Mutating a minibinder against a DUF2141 domain-containing protein

The target is a DUF2141 domain-containing protein from Verrucomicrobiota.

Target sequence: MKRFALLFALFPLISQAADLTITVTGIRNDNGKIAALAFTQDQGFPDRVNQAFAQAQVNAQKGTVTLTIKNVPAGKVALTVLHDEDGDGKLRKNLLGIPQEGVGMTGKPLGNRAPKFQEAVIEIKDDEKKTIALKYW

Starting binder sequence: QLDGYSKRELLEELARLVRAYMENGEDPAVDERAVAIVAVLLRDHGVDFSDVWSEEEVLEVIREALAAL

Backbone model:
Amino acid sequence: MKRFALLFALFPLISQAADLTITVTGIRNDNGKIAALAFTQDQGFPDRVNQAFAQAQVNAQKGTVTLTIKNVPAGKVALTVLHDEDGDGKLRKNLLGIPQEGVGMTGKPLGNRAPKFQEAVIEIKDDEKKTIALKYW
Amino acid sequence: QLDGYSKRELLEELARLVRAYMENGEDPAVDERAVAIVAVLLRDHGVDFSDVWSEEEVLEVIREALAAL
Repeated sequence: MKRFALLFALFPLISQAADLTITVTGIRNDNGKIAALAFTQDQGFPDRVNQAFAQAQVNAQKGTVTLTIKNVPAGKVALTVLHDEDGDGKLRKNLLGIPQEGVGMTGKPLGNRAPKFQEAVIEIKDDEKKTIALKYW
Repeated sequence: QLDGYSKRELLEELARLVRAYMENGEDPAVDERAVAIVAVLLRDHGVDFSDVWSEEEVLEVIREALAAL
């Protein structure tokens, strides 16, 4: 009697998800929060928290903090980190649109122009650890 | 009113305001005039600062636009 149900022969196509542990460095003061954002598309990149696929936040500490973004899809992902010194969930900018708080990302180094999504894209296979330094302007 | 200013005059005034901001920090009157000039430069002259993330790069865009006159 061995009707091994061939139901187990159907392997579902599953998307993998990863937990990303982010060490954020170069934090200039203890004010507000550090937010880490994961984007799977250009929309909302680099700083719109409500348009990120996934996010995490911790209280800021001068120097270094670590936080984890859970359930990030495997594949192409752009990661950003923000020092939200006011705790208002936004990257503060002056009237010319220049950031007044720290920003970091994966991929290419931040420069003097707004980053493009593709410049920050990395490939995620499984749980990973990343170190991201903040830049202030 | 800024609509009477040439492209060159707008670019030169914006450079002066940005340098003053870099030297002295935020000043609401300087900021408002700079934003107005940026809007006119985009609207009337096709000069775009929207992706610029530093004052030095604003000055570089201005320099390039002046060189093209």

All structures and outcomes here are computed rather than measured, and real binding may differ.

Trial 1. In the computed comparison, D51Y with V52H is predicted to weaken binding relative to the template, our running best, which for now is the starting design. The pair puts two aromatic rings into a binder loop and removes a negative charge. Neither design settles convincingly on the target, so there are no reliable contacts to explain the drop, and the template stays.

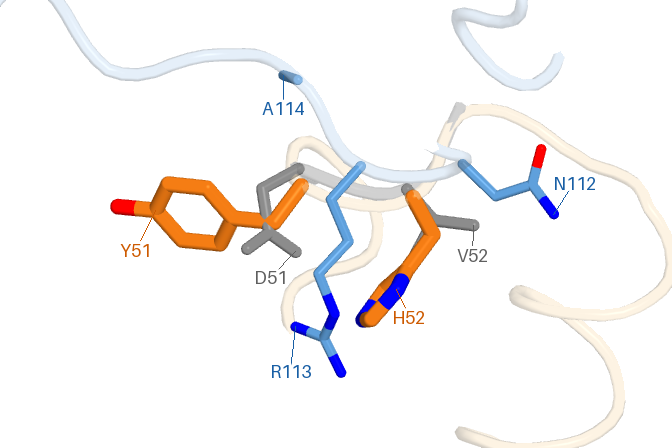
D51Y and V52H near target N112, R113 and A114, with old side chains in gray, new ones in orange and target residues in blue. In every panel, a dashed line is a polar contact in that particular model; the discussion ignores those that don't recur across predictions.

Trial 2. Following W53F, the binder is expected to bind less tightly than the template. This loop position stays aromatic but loses some ring surface and the indole NH. Placement is again uncertain before and after, so we cannot say which loss matters. We keep the tryptophan.

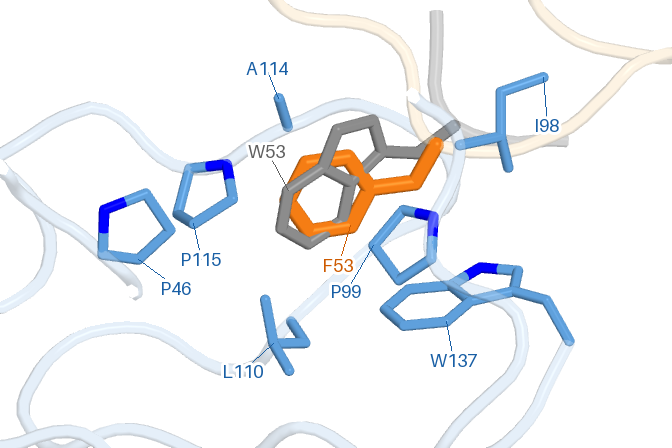
W53F with target P46, I98, P99, L110, A114, P115 and W137.

Trial 3. The mutation S54A comes out as affinity-enhancing in the prediction. The binder now takes up a credible position, with A54, in the same loop, resting against target N112. A methyl group may be easier to bury there than a hydroxyl, although without a trustworthy earlier pose that is only an inference. This becomes the template.

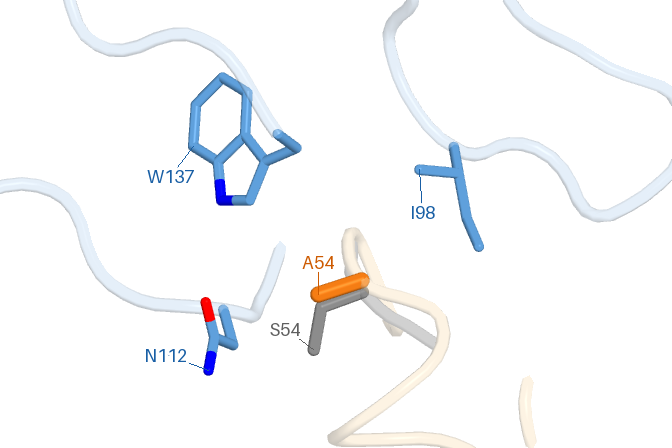
S54A with target I98, N112 and W137.

Trial 4. D31E together with E57A is predicted to strengthen binding. In binder helix 2, D31 only grazes target L95, whereas the longer E31 packs against it and hydrogen-bonds to its backbone. In helix 3, A57 keeps the contact with target N112 but gives up the packing and salt bridge that E57 makes with target R113. Binder E60 picks up a salt bridge to that arginine, and W53 gains contact with target V103. We cannot divide the credit, and both mutations go forward.

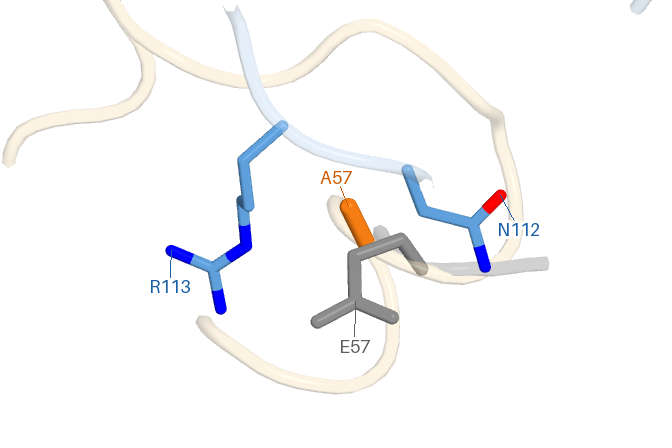
E57A with target N112 and R113.

Trial 5. With V52P, the binder is expected to bind much less tightly. V52 merely brushes target L96, G97, I98, N112 and R113, yet with proline the model can no longer place the binder reliably. I suspect the backbone: proline removes an amide hydrogen and restricts the loop's shape right beside W53. V52 stays.

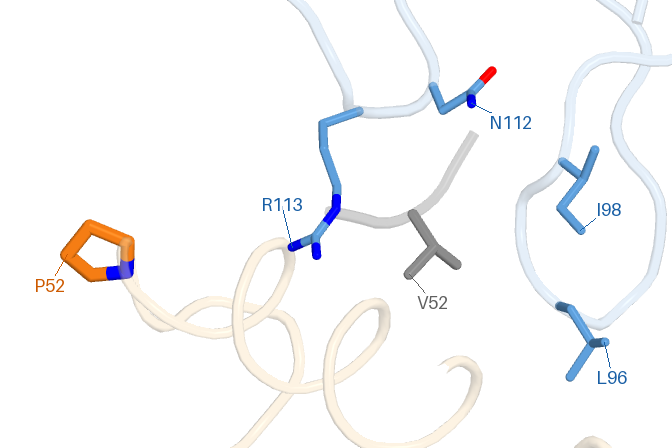
V52P, with the variant laid onto the earlier design's pose, beside target L96, I98, N112 and R113.

Trial 6. The model classes D51E as affinity-reducing. D51 lies against target R113, forms a salt bridge with it, and makes a main-chain hydrogen bond with target A114. Glutamate keeps the main-chain bond but leaves R113 and pairs with target K116. The charge is unchanged, so length seems to matter, with the shorter acid better placed for the arginine. We retain D51.

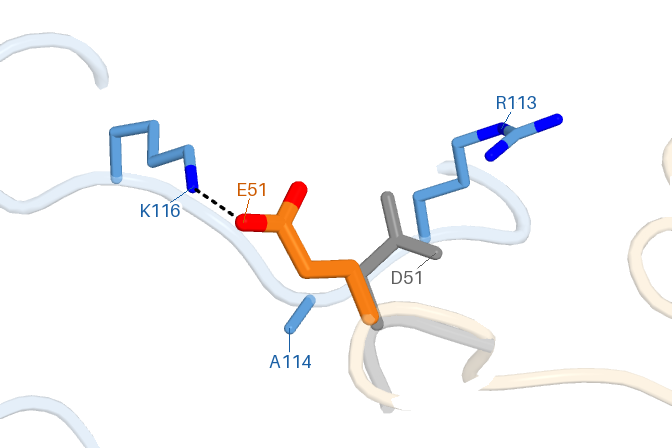
D51E with target R113, A114 and K116.

Trial 7. In the calculations, W53Q weakens binding. The tryptophan packs against target P46, P99, V103, R113, A114, P115 and W137, while its backbone hydrogen-bonds to that of target N112. Glutamine preserves that bond and part of the packing but loses P46, V103 and P115. New contacts, Q53 with N112 and A54 with target W137, do not compensate. A slim polar side chain probably underfills this largely nonpolar pocket, and the template is unchanged.

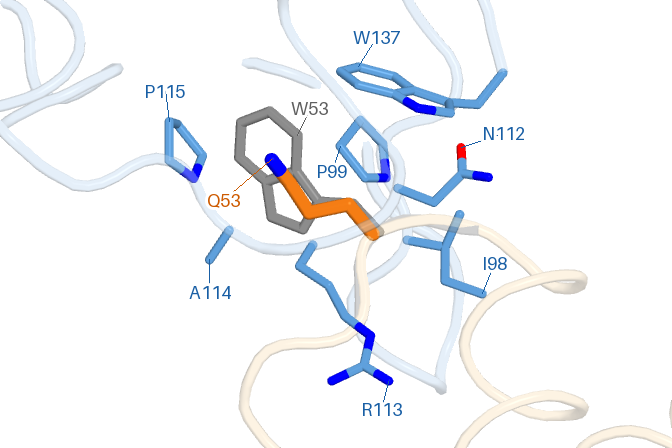
W53Q with target I98, P99, N112, R113, A114, P115 and W137.

Trial 8. Following A57W, we expect much weaker binding. Alanine touches target N112, and tryptophan extends the packing to target R113, but the salt bridge between binder E60 and R113 disappears. The large ring plausibly crowds the arginine away from its partner, so the extra contact is a poor trade. A57 stays.

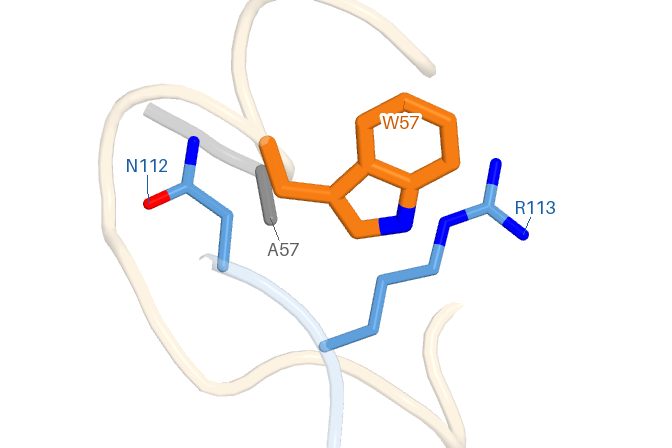
A57W with target N112 and R113.

Trial 9. A57P is classed as strongly affinity-reducing in the prediction. Where alanine sits against target N112, the proline variant has no dependable binding mode at all. Proline is compact, so the likelier trouble is distortion of the first turn of helix 3, next to the binding loop. We discard it.

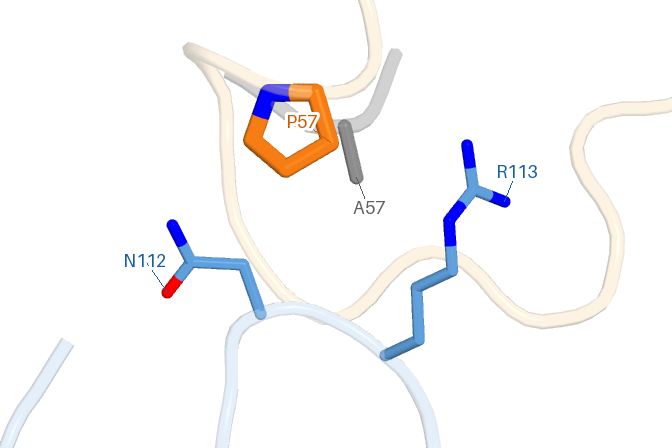
A57P with target N112 and R113.

Trial 10. E55Y is predicted to strengthen binding. At the start of binder helix 3, glutamate leans on target I98. Tyrosine keeps that contact and adds a hydrogen bond to target N94. A ring likely suits the isoleucine better than a charged side chain does, while still offering a polar tip to the asparagine. Y55 joins the template.

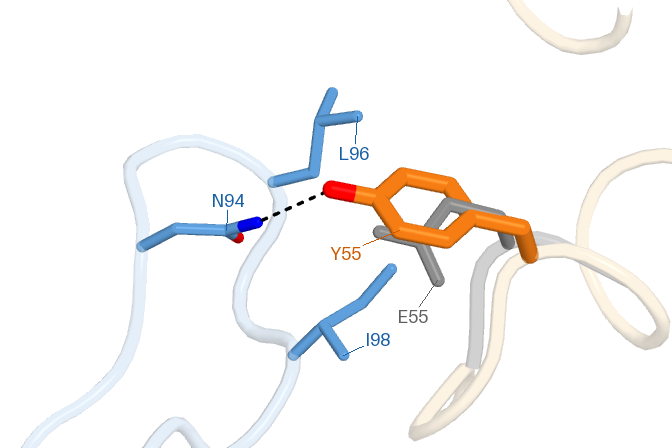
E55Y with target N94, L96 and I98.

Trial 11. Carrying W53Y and E60L, the binder is expected to bind less tightly. Tyrosine retains the backbone bond to target N112 and much of the packing, but misses target P46, L91 and V103, all of which tryptophan reaches in this template. Leucine cannot replace the E60 salt bridge and hardly meets target R113. Either loss could account for the result, and neither mutation is kept.

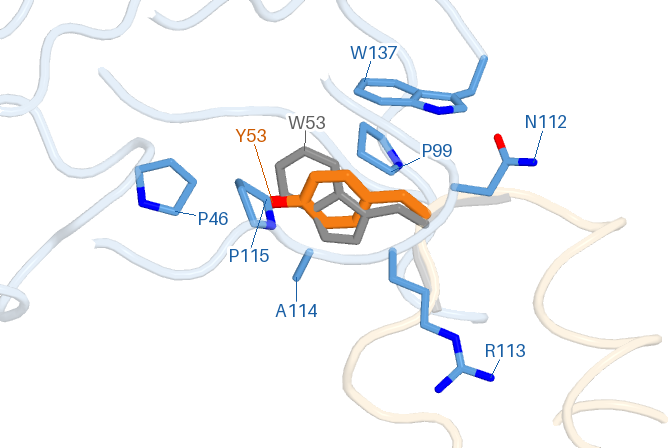
W53Y with target P46, P99, N112, R113, A114, P115 and W137.

Trial 12. The pair V58I and V61T, both in helix 3, is computed to be affinity-enhancing. V58 has no lasting contact with the target, but isoleucine, one carbon larger, reaches target L96. V61 only skims target R113, whereas the similarly shaped threonine hydrogen-bonds to it. The backbone of binder A57 also gains a hydrogen bond to R113. Each change makes chemical sense, though we cannot separate their effects, and both enter the template.

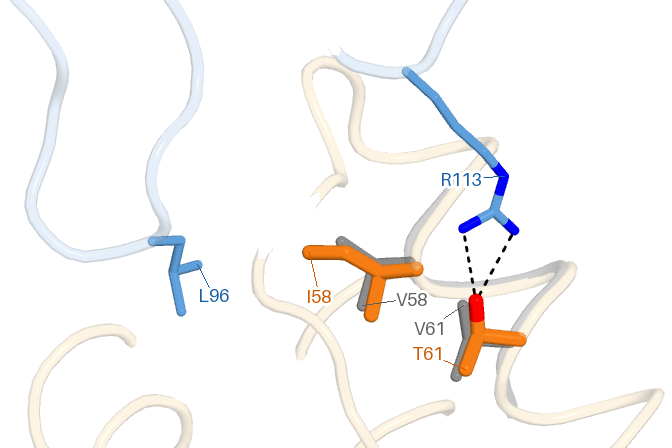
V58I and V61T with target L96 and R113.

Trial 13. In the model, W53D with Y55N weakens binding sharply. In the template, W53 fills its pocket, now touching target K93 as well, and Y55 engages target N94 and I98. With small polar residues at both positions, no convincing complex emerges. Losing both aromatic surfaces while putting a charge at a mostly nonpolar site is a reasonable explanation. The template stands.

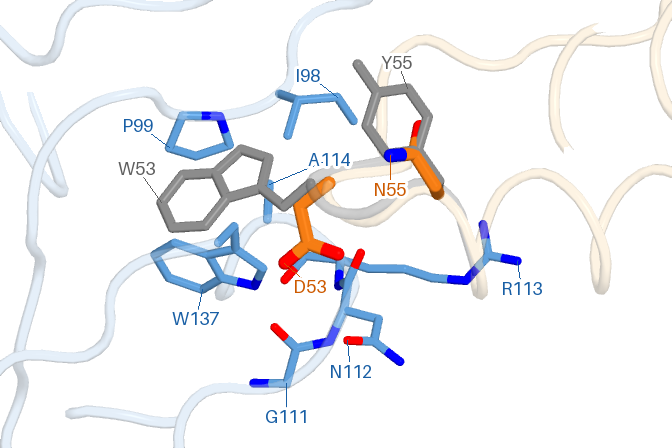
W53D and Y55N, with the variant laid onto the earlier design's pose, beside target I98, P99, G111, N112, R113, A114 and W137.

Trial 14. After A54T and Y55N, the binder is expected to hold the target far less tightly. Threonine keeps alanine's packing and main-chain bond with target N112, adds hydrogen bonds to that residue, and touches target W137. However, N55 loses the bond to target N94 and nearly all contact with I98, and the A57 backbone lets go of target R113. The missing tyrosine may outweigh the new bonds, or threonine may itself shift the loop. We keep neither.

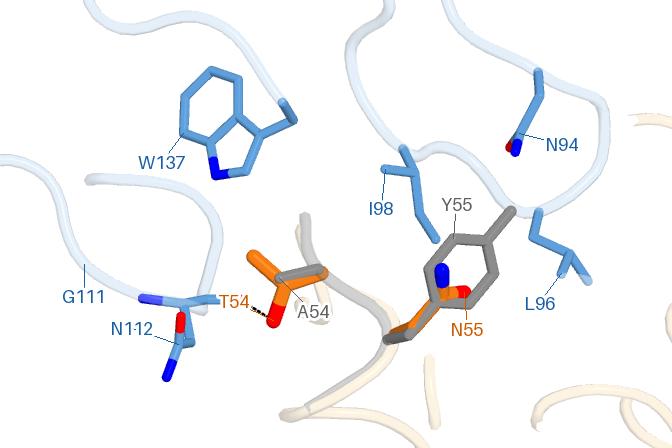
A54T and Y55N with target N94, L96, I98, G111, N112 and W137.

Trial 15. The prediction puts D51L with A54L down as strongly affinity-reducing. In the template, D51 engages target R113 and A114, and A54 lies close against target N112. With both leucines the binder's placement becomes unreliable. L51 cannot form a salt bridge, and L54 may be too bulky for such a close backbone approach, but this trial cannot tell those causes apart. Both are dropped.

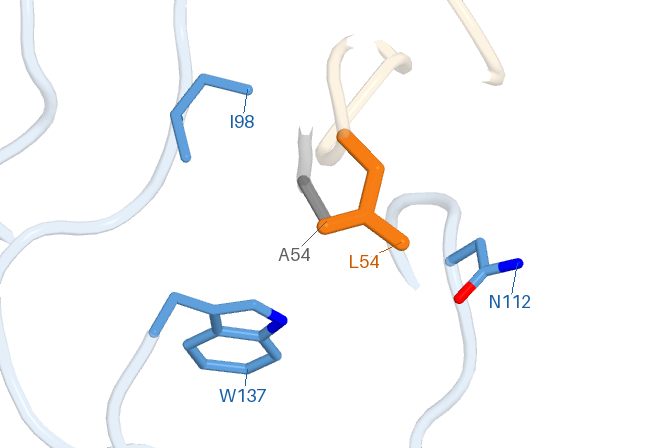
A54L with target I98, N112 and W137.

Trial 16. V52A is predicted to leave binding about the same. Valine makes glancing contacts with target L96, G97, N112 and R113, and alanine makes similarly faint ones with G97, I98 and N112. This side chain seems to contribute little, which supports a backbone explanation for the proline result in trial 5. With no clear gain, V52 remains.

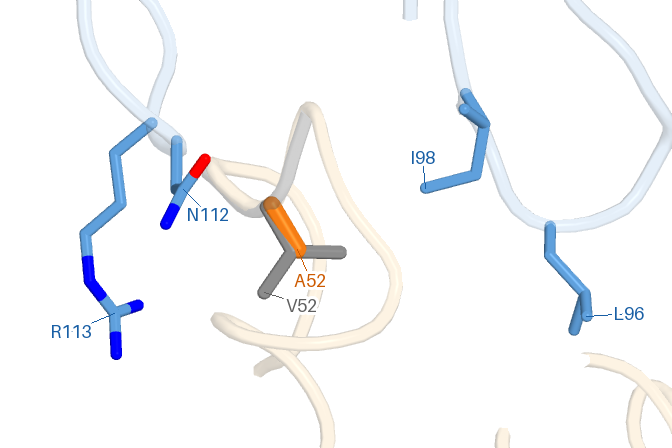
V52A with target L96, I98, N112 and R113.

Trial 17. Following D51E and E60N, binding is expected to be much weaker. E51 again keeps its main-chain bond to target A114 and trades R113 for K116, while N60 makes no sustained contact. Both salt bridges to R113 are gone, and binder A57 loses its packing on N112 and R113 and its backbone bond to the arginine. The drop exceeds that for D51E alone, suggesting that E60 matters too, though the template has changed since then. We keep both original acids.

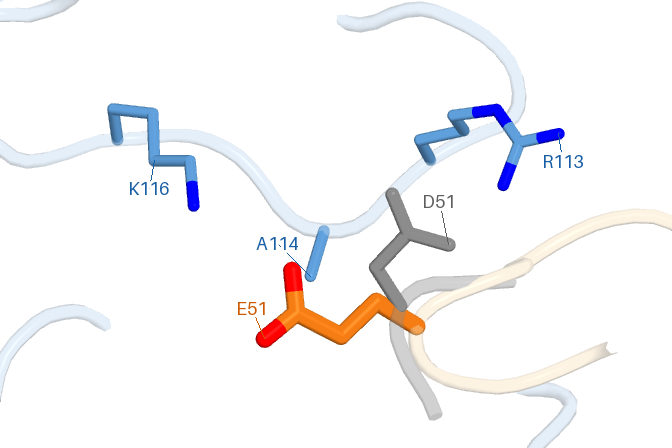
D51E with target R113, A114 and K116.

Trial 18. V35A is computed to be affinity-enhancing. In helix 2, valine packs against target L95 and L96. Alanine touches only L95, while binder E31 gains packing on target N94. The smaller side chain may let the helix settle better against this target loop, but the contacts alone do not clearly explain the gain. A35 goes into the template.

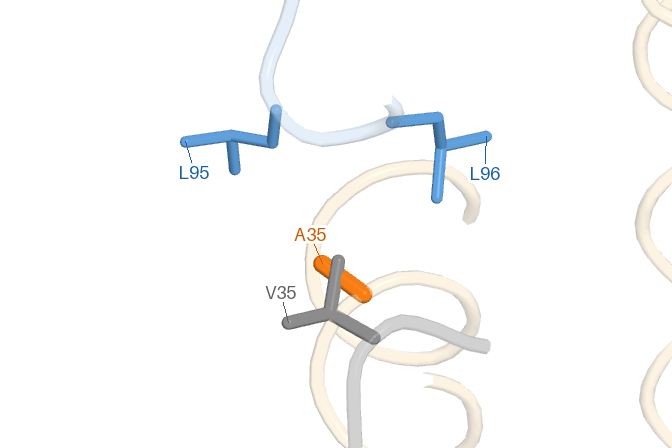
V35A with target L95 and L96.

Trial 19. In the calculations, Q1S leaves binding essentially unchanged. Neither residue at the binder's N terminus holds any persistent contact with the target. W53 loses its contact with target K93, apparently at little cost. The template keeps Q1.

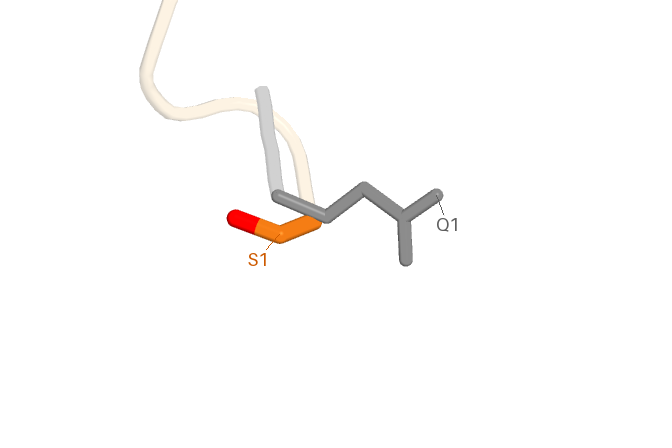
Q1S, with no target residue close enough to be drawn.

The best design overall is the template from trial 18, carrying D31E, V35A, S54A, E55Y, E57A, V58I and V61T. It is predicted to bind far better than the starting design, and its modelled interface is well defined.

Final binder sequence: QLDGYSKRELLEELARLVRAYMENGEDPAVEERAAAIVAVLLRDHGVDFSDVWAYEAILETIREALAAL

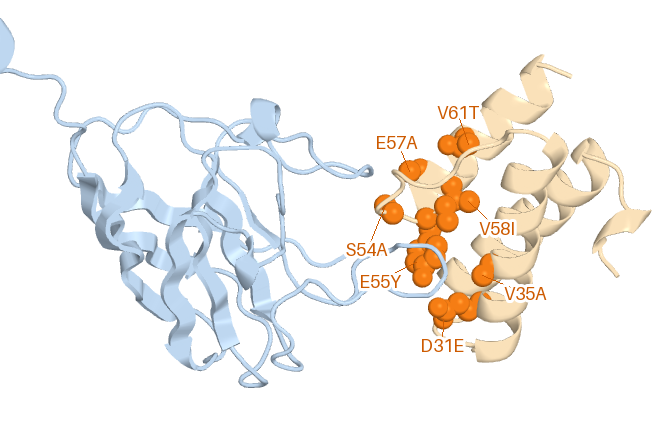
The whole final complex, with the target in pale blue, the binder in pale orange and side chains that differ from the start as orange spheres.

Against this target, the predictions favor a large aromatic anchor in a surface made mostly of loops. Binder W53 fills the pocket formed by target P46, L91, K93, P99, V103, R113, A114, P115 and W137. Phenylalanine and glutamine each fare worse there, as do tyrosine and aspartate in paired mutations. Main-chain hydrogen bonds hold the surrounding binder loop, from D51 to target A114 and from W53 and A54 to target N112.

They also favor acidic and polar partners around target R113: a short aspartate at binder position 51, glutamate at 60, and threonine at 61, which arrived together with I58. Alanine suits positions 54 and 57, where the binder approaches N112 and R113 closely.

Along the target loop from N94 to I98, the preference is for fitted nonpolar packing with hydrogen bonds at the edges. Binder Y55 covers L96 and I98 and bonds to N94, I58 and A34 meet L96, and the small A35 meets L95. E31 lies along N94 and L95 and bonds to the L95 backbone.

The predictions argue against proline at binder positions 52 or 57, a bulky ring at 57, shrinking W53, and pulling the acids away from R113. Enlarging A54 and shrinking Y55 also look unfavorable, though those changes appear only in pairs. Added contacts are no assurance of better predicted binding when they come at the expense of these interactions.